The starting design is a 118-residue nanobody directed at a ChsH2 rubredoxin-like zinc ribbon domain-containing protein from Patulibacter.

Target sequence: MSTPLRIPICDRCALALWPPRTLCPRCGGGAWREGDGSRGRAEQTTDLTGDGAPRLATVRLDAGPVVIARAPGVAAGDRVTLSLDAGALQADPDPGSHDRG

Starting design: QVQLQESGGGLVQPGGSLRLSCIASGRTDSIVLMGWFRQVPGKERTFVSGILLFYDPTYYVNSVKGRFTISRDRAKNTVYLQMNSLKPEDTAVYYCAALELYTFGFYWGQGTQVTVSS

The two are predicted to dock like this:
Amino acid sequence: MSTPLRIPICDRCALALWPPRTLCPRCGGGAWREGDGSRGRAEQTTDLTGDGAPRLATVRLDAGPVVIARAPGVAAGDRVTLSLDAGALQADPDPGSHDRG
Amino acid sequence: QVQLQESGGGLVQPGGSLRLSCIASGRTDSIVLMGWFRQVPGKERTFVSGILLFYDPTYYVNSVKGRFTISRDRAKNTVYLQMNSLKPEDTAVYYCAALELYTFGFYWGQGTQVTVSS
């Protein structure tokens, strides 16, 4: 079962990042709140050849960080929704993202 | 530049096991996935398994799921492929591969031969 991506945001300096870290790399703070990481835009994609091989994308989250996710059906430039599925990030195209044209 | 050095290939009987290793060196700070492809003569190189270095999810093609396990040693910039229950169909040259973030393209190792035969 997948869940929308939640990401840590530093309480001290508001840096959002993925994956989680103990100390904020920008300010050294150790306190984190949970923020929305479920929306972004795919920038680059690559297919790996083989039955069951993933399509991967870099996704720039609206919250700021770039993440790498499994991205079936995603083209570069698509708006995507990020979820955590069995320990891996997945990006799915937002409804209507391929209809803009 | 990224350099990849593979080891661990060889000849083994069906049902046997091998462990491949790949050490990455050079400018490795932008490598986001390491893994393995394989190639038989006359066919294109195909993905076998990979591990995403951000937070370690693993990926496998269907033909190796349950038999192969990818893992890494973060301290040594090394990725391993434990290959169990080997079949003649697994015979190939196995290439280590590293996906670079900015170009989203691959660096390749030299390849190591795995041969599974009676």
């Amino acid at each position: 079962m997948s869940t929308p991506l939640r990401i840590p945001i530093c309480d001290r300096c508001a840096l959002a990042l993925w994956p989680p870290r103990t100390l904020c790399p920008r300010c050294g703070g150790g306190a984190w709140r949970e923020g929305d990481g479920s929306r972004g835009r795919a920038e680059q994609t690559t297919d790996l050849t083989g039955d069951g091989a993933p399509r991967l994308a870099t996704v720039r989250l609206d919250a700021g960080p770039v993440v790498i996710a499994r991205a079936p059906g995603v083209a570069a430039g698509d708006r995507v929704t990020l979820s955590l599925d069995a320990g891996a990030l997945q990006a799915d195209p937002d409804p209507g993202s391929h209809d803009r044209g | 530049q990224v350099q990849l050095q593979e080891s661990g290939g060889g000849l083994v009987q069906p049902g046997g096991s091998l462990r491949l290793s790949c050490i990455a060196s050079g400018r490795t700070d932008s490598i986001v996935l390491m893994g393995w492809f394989r190639q038989v003569p006359g066919k294109e190189r195909t993905f076998v398994s990979g591990i995403l270095l951000f937070y370690d999810p693993t990926y496998y093609v269907n033909s190796v799921k349950g038999r192969f396990t990818i893992s890494r040693d973060r301290a040594k910039n090394t990725v391993y492929l434990q290959m169990n229950s080997l079949k003649p169909e697994d015979t190939a040259v196995y290439y280590c591969a590293a996906l670079e973030l900015y170009t989203f393209g691959f660096y390749w190792g030299q390849g190591t031969q795995v041969t599974v035969s009676s």

Residues are numbered sequentially along each chain, not by an antibody scheme. All structures and binding changes here are computed predictions, unconfirmed by measurement.

The nanobody's framework meets the target's Leu48–Pro54 loop, where binder Phe47 and Asn62 form backbone hydrogen bonds. CDR3 lays Phe104 across the target strands Gln44–Thr46 and Leu56–Thr58. CDR1 and CDR2 share target Ile68, and CDR2 also reaches Pro19, Ala88 and Leu89. Each step mutates the incumbent, the best design so far, and is compared with it.

## Step 1: Tyr59→Ser

Tyr59, in CDR2, rests against target Pro54. Predicted affinity for the Ser variant goes down sharply. Serine keeps that contact and hydrogen-bonds to target Arg70, but the bond probably cannot repay the loss of nonpolar bulk.

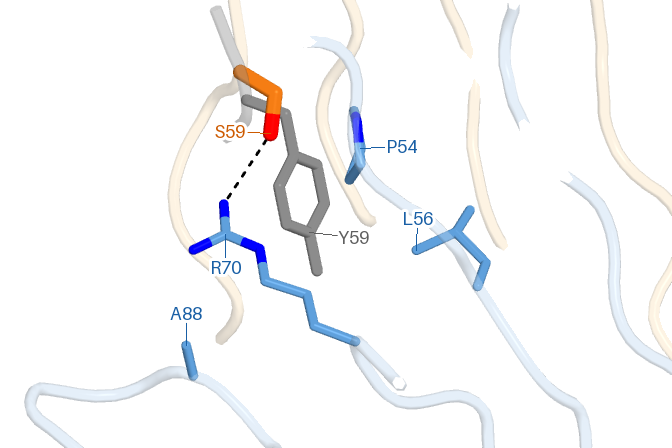
Tyr59→Ser near target Pro54 and Arg70, with the old side chain gray, the new one orange and target residues blue. In every panel, a dashed line is a polar contact in that particular model; the discussion ignores those that don't recur across predictions.

## Step 2: Leu101→Ser

Leu101, in CDR3, grazes target Gln44, Thr58 and Ile68. Note: Leu101→Ser is expected to weaken the complex. Serine brushes only Gln44, which suggests that even loose coverage by a larger side chain is useful.

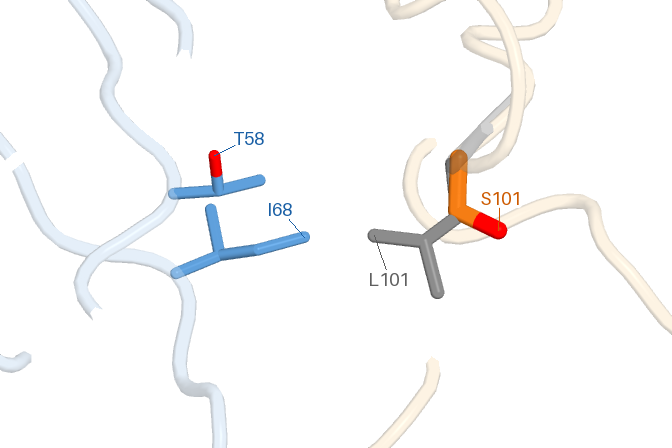
Leu101→Ser near target Thr58 and Ile68.

## Step 3: Leu99→Phe

Leu99, in CDR3, lightly touches target Leu56. In predicted binding, Leu99→Phe is a large setback from the incumbent. The ring reaches target Ile68 and CDR2 gains contacts, but binder Tyr55 loses Pro19, Phe104 loses Leu56, and Tyr102 loses its hydrogen bond to Gln44. The extra bulk seems to displace its neighbors.

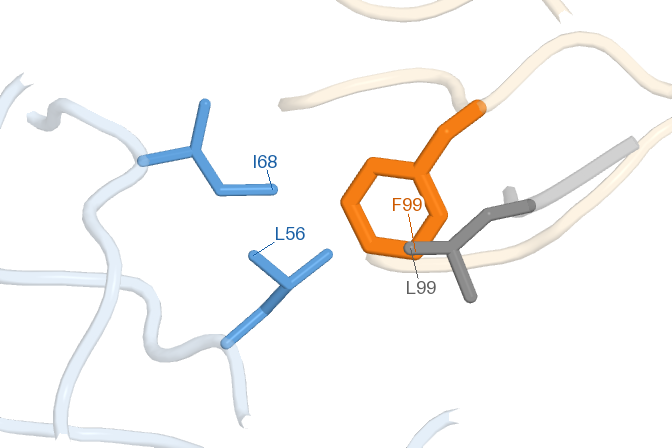
Leu99→Phe near target Leu56 and Ile68.

## Step 4: Tyr59→Leu

The binder's Tyr59, lying on target Pro54, now becomes leucine. Compared with the incumbent, this is predicted to roughly preserve affinity. Leucine holds Pro54, although binder Phe47 loses it. Set beside serine, this suggests that nonpolar bulk matters more than aromaticity. Tyr59 stays.

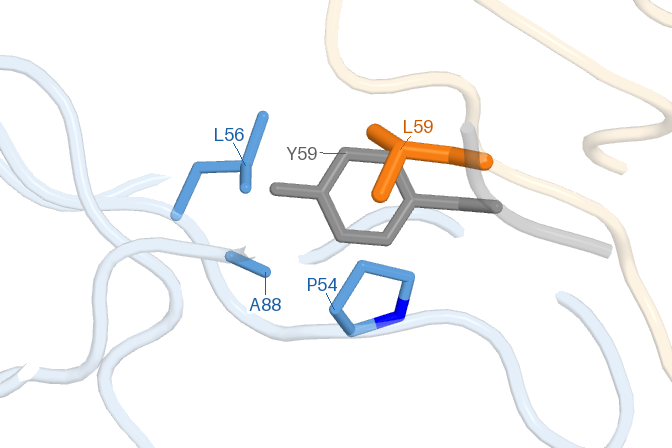
Tyr59→Leu near target Pro54 and Leu56.

## Step 5: Leu52→Ile

Leu52, in CDR2, sits against target Ile68. Predicted affinity for the Ile variant goes up, and it becomes the incumbent. Isoleucine has the same partner, so the contacts do not explain the gain. Its branching nearer the backbone may fit better or steady the loop.

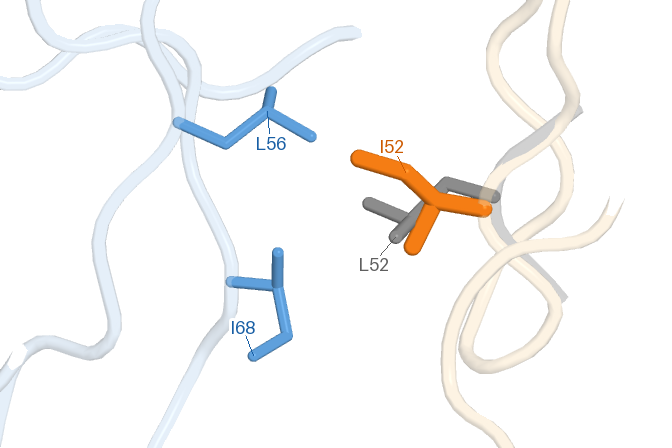
Leu52→Ile near target Leu56 and Ile68.

## Step 6: Leu101→Phe

The binder's Leu101 still only skims target Gln44, Thr58 and Ile68. Note: Leu101→Phe is expected to leave the complex about as stable. Phenylalanine covers target Thr58, Val66 and Ile68, and its backbone hydrogen-bonds to Gln44. These added contacts bring no clear advantage, and the mutation is not kept.

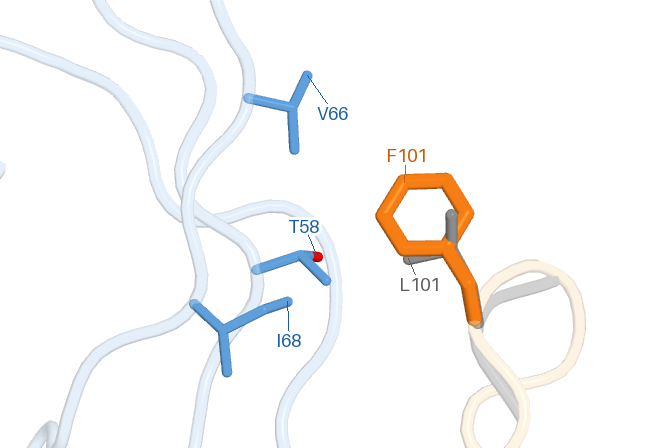
Leu101→Phe near target Thr58, Val66 and Ile68.

## Step 7: Tyr55→Phe

In the incumbent, CDR2's Tyr55 hydrogen-bonds to the backbone of target Ile68 and Leu89 and lies along Gly87–Leu89. In predicted binding, Tyr55→Phe is a move backward. The ring loses those bonds and shifts to target Trp18, Pro19 and Pro20. The hydroxyl probably holds an aromatic side chain in place here.

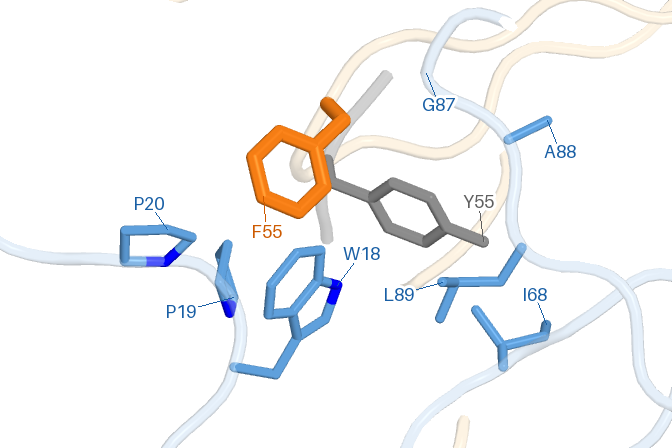
Tyr55→Phe with target Trp18–Pro20, Ile68 and Gly87–Leu89.

## Step 8: Tyr55→Asp, Pro57→Val, Leu101→Tyr

Binder Tyr55 bonds to the backbone of target Ile68 and Leu89, Pro57 in CDR2 meets Ala88, and Leu101 grazes Gln44, Thr58 and Ile68. Compared with the incumbent, the trio is predicted to enhance affinity, and all three are carried forward.

Asp55 touches target Pro19, Val57 keeps Ala88, and binder Tyr59 gains Leu56. Tyr101 covers target Thr58 and Val66 and takes over the backbone hydrogen bond to Gln44 from Tyr102. No mutation can be credited alone, but Tyr55's hydrogen bonds are evidently dispensable in this combination.

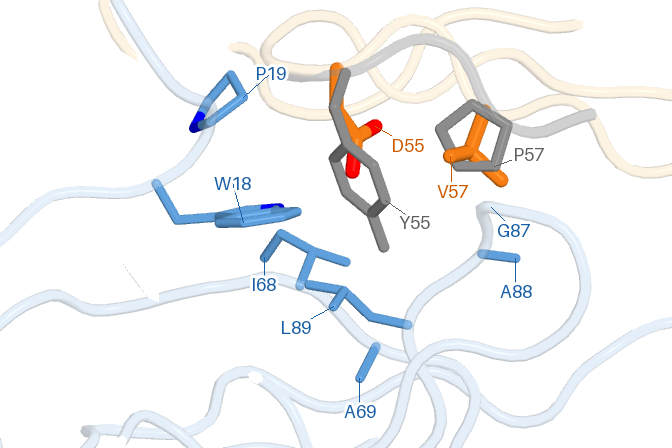
Tyr55→Asp and Pro57→Val near target Pro19, Ala88 and Leu89.

## Step 9: Val57→Ile, Tyr59→His, Phe106→Ser

Binder Val57 contacts target Ala88, Tyr59 spans Pro54, Leu56 and Arg70, and Phe106 in CDR3 covers Leu48. Predicted affinity for this variant falls steeply. It cannot be placed reliably on the target, so its contacts are unknown. Making two aromatic contact residues smaller and more polar is a plausible cause.

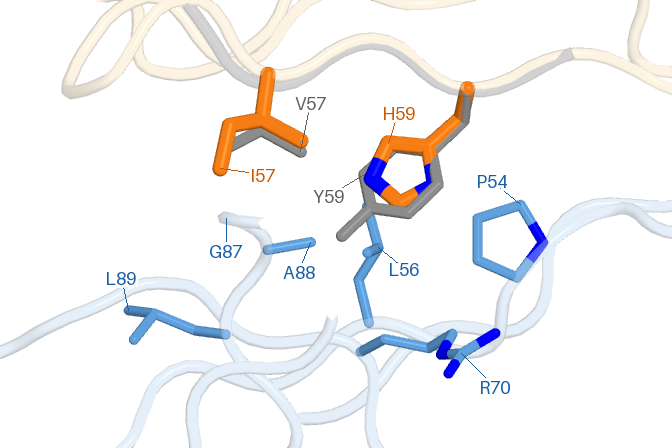
Tyr59→His and Val57→Ile laid onto the earlier design's pose, near target Pro54, Arg70 and Ala88.

## Step 10: Phe54→Val, Asp55→Gly, Phe106→His

Phe54, in CDR2, lies against target Trp18, Pro19, Val67 and Ile68, while Asp55 meets Pro19 and Phe106 meets Leu48. Note: these mutations are expected to weaken the complex greatly. Again no dependable binding mode emerges. This step and the previous one both replace Phe106, which makes it a suspect without isolating it.

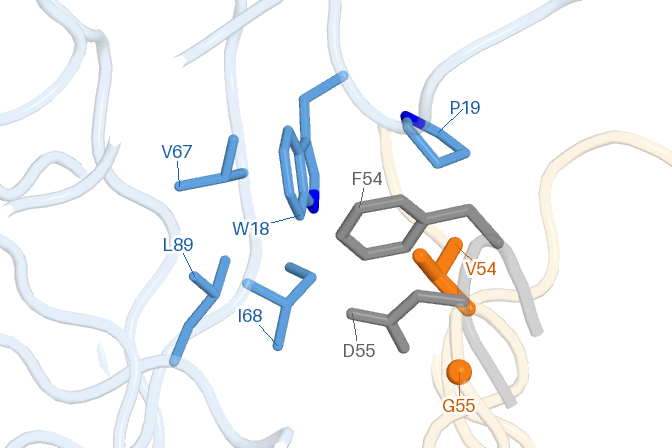
Phe54→Val and Asp55→Gly near target Trp18, Pro19, Val67 and Ile68.

## Step 11: Phe54→Gln

The binder's Phe54, against target Trp18, Pro19, Val67 and Ile68, now changes alone. In predicted binding, Phe54→Gln is an improvement and gives the new incumbent. Glutamine hydrogen-bonds to the backbone of target Val66 and Ile68, and binder Ile52 gains Leu56. An amide can both donate and accept hydrogen bonds, so it likely satisfies exposed strand backbone as a phenyl ring cannot.

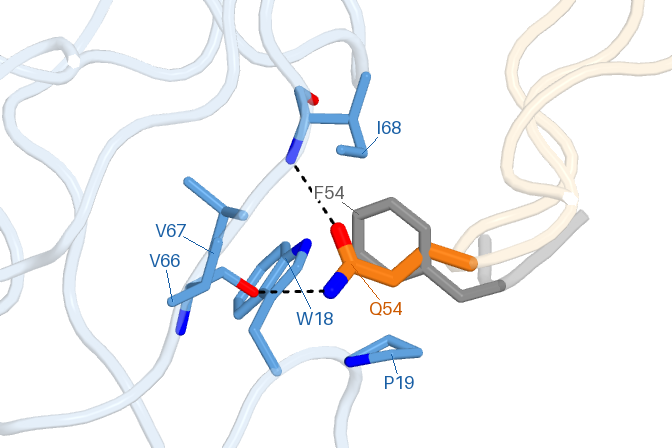
Phe54→Gln near target Val66, Val67 and Ile68.

## Step 12: Ile52→Val, Leu99→Phe, Tyr102→His

Binder Ile52 bridges target Leu56 and Ile68, Leu99 now meets Thr46, and Tyr102 in CDR3 brushes Gln44. Compared with the incumbent, this set is predicted to reduce affinity greatly.

Val52 keeps only Ile68, Phe99 grazes Thr46, and His102 has no lasting contact. Binder Leu33 gains Leu56, and Tyr101 trades its bond to Gln44 for one to Glu43. Binder Phe104 loses Leu56 and Ala57, echoing step 3, so Phe99 may share the blame.

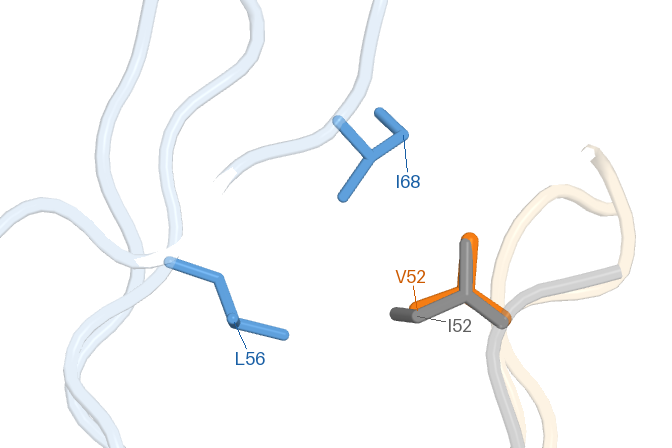
Ile52→Val near target Leu56 and Ile68.

## Step 13: Leu33→Asn

Leu33, in CDR1, has only glancing contact with target Leu56. Predicted affinity for the Asn variant drops sharply, and its placement on the target becomes uncertain. So slight a contact does not explain this. Leucine may support the surrounding binder loops in a way that a polar amide cannot.

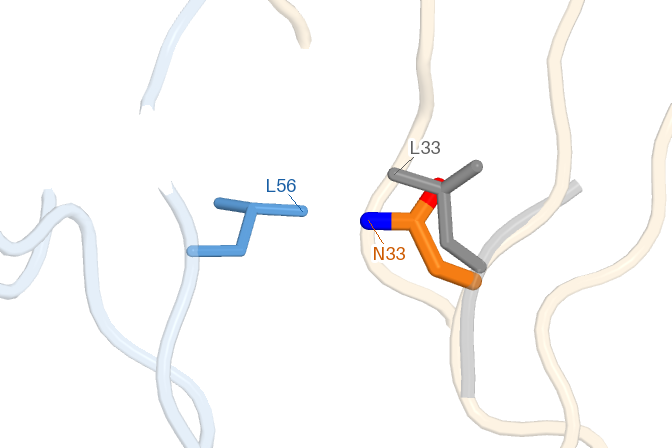
Leu33→Asn laid onto the earlier design's pose, near target Leu56.

## Step 14: Leu33→Ile, Ile52→Val, Tyr59→Arg

Binder Leu33 skims target Leu56, Ile52 contacts Leu56 and Ile68, and Tyr59 lies on Pro54 and Arg70. Note: the combination is expected to weaken the complex substantially.

Ile33 grazes Leu56 and Ile68, Val52 loses Leu56, and binder Phe104 loses Leu56 and Ala57, though Gln54 gains Trp18. Arg59 touches Pro54, Leu56 and Arg70, bringing two positive charges together. Repulsion and looser packing may both contribute.

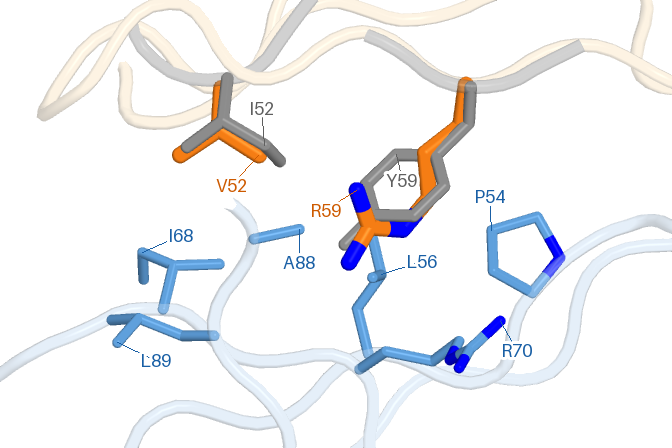
Tyr59→Arg and Ile52→Val near target Leu56, Ile68 and Arg70.

## Step 15: Val57→Leu, Tyr101→Lys, Phe104→Ser

Binder Val57 meets target Ala88, Tyr101 bonds to Gln44 and covers Thr58 and Val66, and Phe104 spans Gln44–Thr46 and Leu56–Thr58. In predicted binding, this variant falls far behind the incumbent.

Leu57 keeps Ala88, Lys101 retains only Val66, and Ser104 merely brushes Gln44. Binder Phe106 gains Thr46, while Ile52 loses Leu56. Removing the broad Phe104 contact is the likeliest cause, though it is not tested alone.

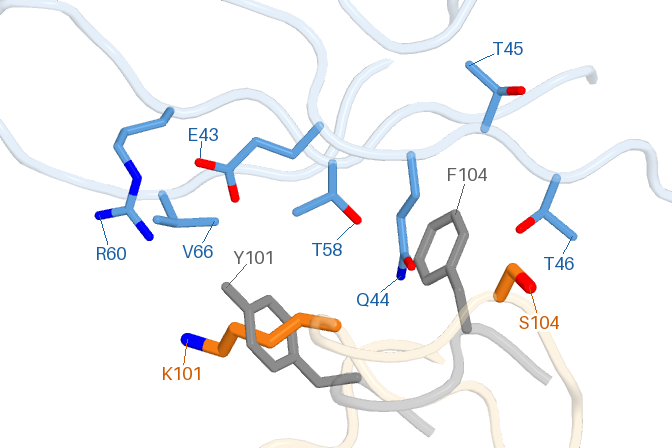
Phe104→Ser and Tyr101→Lys near target Gln44–Thr46, Thr58 and Val66.

## Step 16: Tyr102→Leu

The binder's Tyr102 makes only a faint contact with target Gln44. Compared with the incumbent, Tyr102→Leu is predicted to leave affinity about the same. Leucine is just as loosely engaged, suggesting that this side chain contributes little. Tyr102 stays.

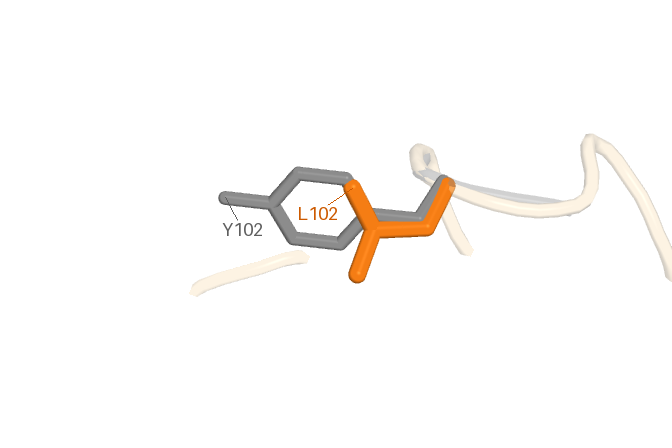
Tyr102→Leu, with no target residue close enough to be drawn.

## Step 17: Val57→Thr, Tyr59→Pro, Phe104→Gly

Binder Val57 touches target Ala88, Tyr59 rests on Pro54 and Arg70, and Phe104 covers Gln44–Thr46 and Leu56–Thr58. Predicted affinity for this variant goes down by a wide margin.

Thr57 keeps Ala88, Pro59 keeps only Pro54, and Gly104 offers just a backbone hydrogen bond to target Thr46. Among other shifts, binder Ile52 loses Leu56. The loss of two rings probably dominates, and proline may also strain the backbone.

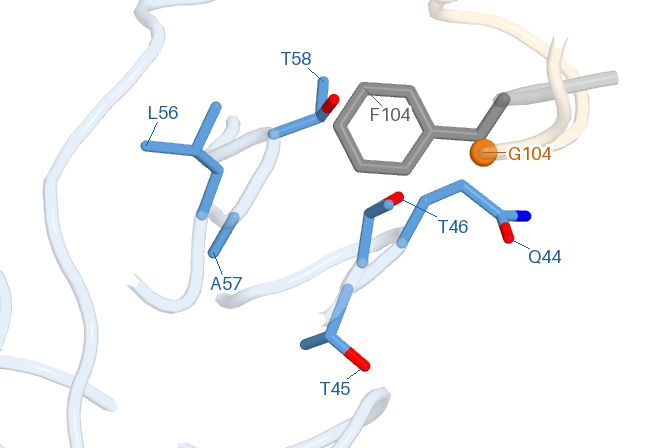
Phe104→Gly near target Gln44–Thr46 and Leu56–Thr58.

## Step 18: Val32→Leu, Leu33→Ile, Tyr59→Trp

Val32, in CDR1, contacts target Ile68, while Leu33 skims Leu56 and Tyr59 meets Pro54 and Arg70. Note: these mutations are expected to weaken the complex considerably.

Leu32 keeps Ile68, Ile33 grazes Leu56 and Ile68, and Trp59 covers Pro54 and Leu56. Elsewhere, binder Thr46, Phe47 and Ile52 lose target Thr49, Pro54 and Leu56, respectively. The added bulk may push the surfaces apart, but no single mutation can be blamed.

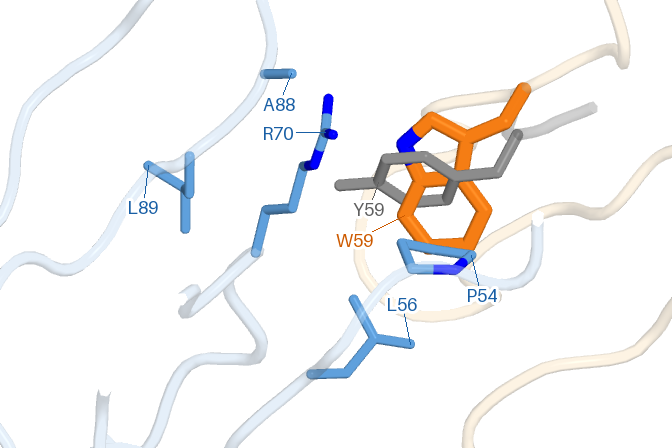
Tyr59→Trp near target Pro54, Leu56 and Arg70.

## The final design

The best design overall comes from step 11 and carries Leu52→Ile, Phe54→Gln, Tyr55→Asp, Pro57→Val and Leu101→Tyr. It is predicted to bind far better than the start, with a confidently modelled interface.

Final design: QVQLQESGGGLVQPGGSLRLSCIASGRTDSIVLMGWFRQVPGKERTFVSGIILQDDVTYYVNSVKGRFTISRDRAKNTVYLQMNSLKPEDTAVYYCAALEYYTFGFYWGQGTQVTVSS

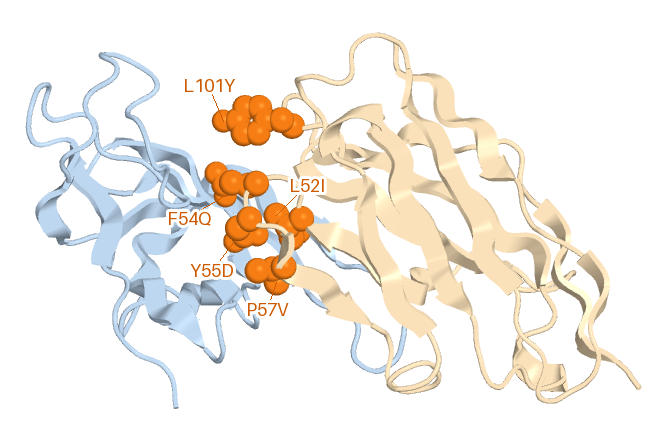
The whole final complex, with the target pale blue, the binder pale orange and side chains that differ from the start as orange spheres.

## What this target wants

The predictions favor nonpolar coverage of the target's strands, with hydrogen bonds to exposed backbone. Binder Phe104 spreads a ring across Gln44–Thr46 and Leu56–Thr58, Ile52 bridges Leu56 and Ile68, and Phe106 covers Leu48. Framework Phe47 and Asn62 hold the target's Leu48–Pro54 loop throughout the retained designs, though neither was mutated.

At binder position 54, glutamine is favored for reaching the backbone of target Val66 and Ile68. Position 59 suits tyrosine or leucine over target Pro54, and position 101 suits a large side chain near Thr58 and Val66. Asp55 and Val57 are supported only together with Tyr101, while position 102 accepts leucine as readily as tyrosine.

The predictions argue against serine at 59 or 101, phenylalanine at 55 or 99, and asparagine at 33. With less certainty, because the mutations came in groups, they also disfavor shrinking Ile52, Phe104 or Phe106 and placing a positive charge beside target Arg70.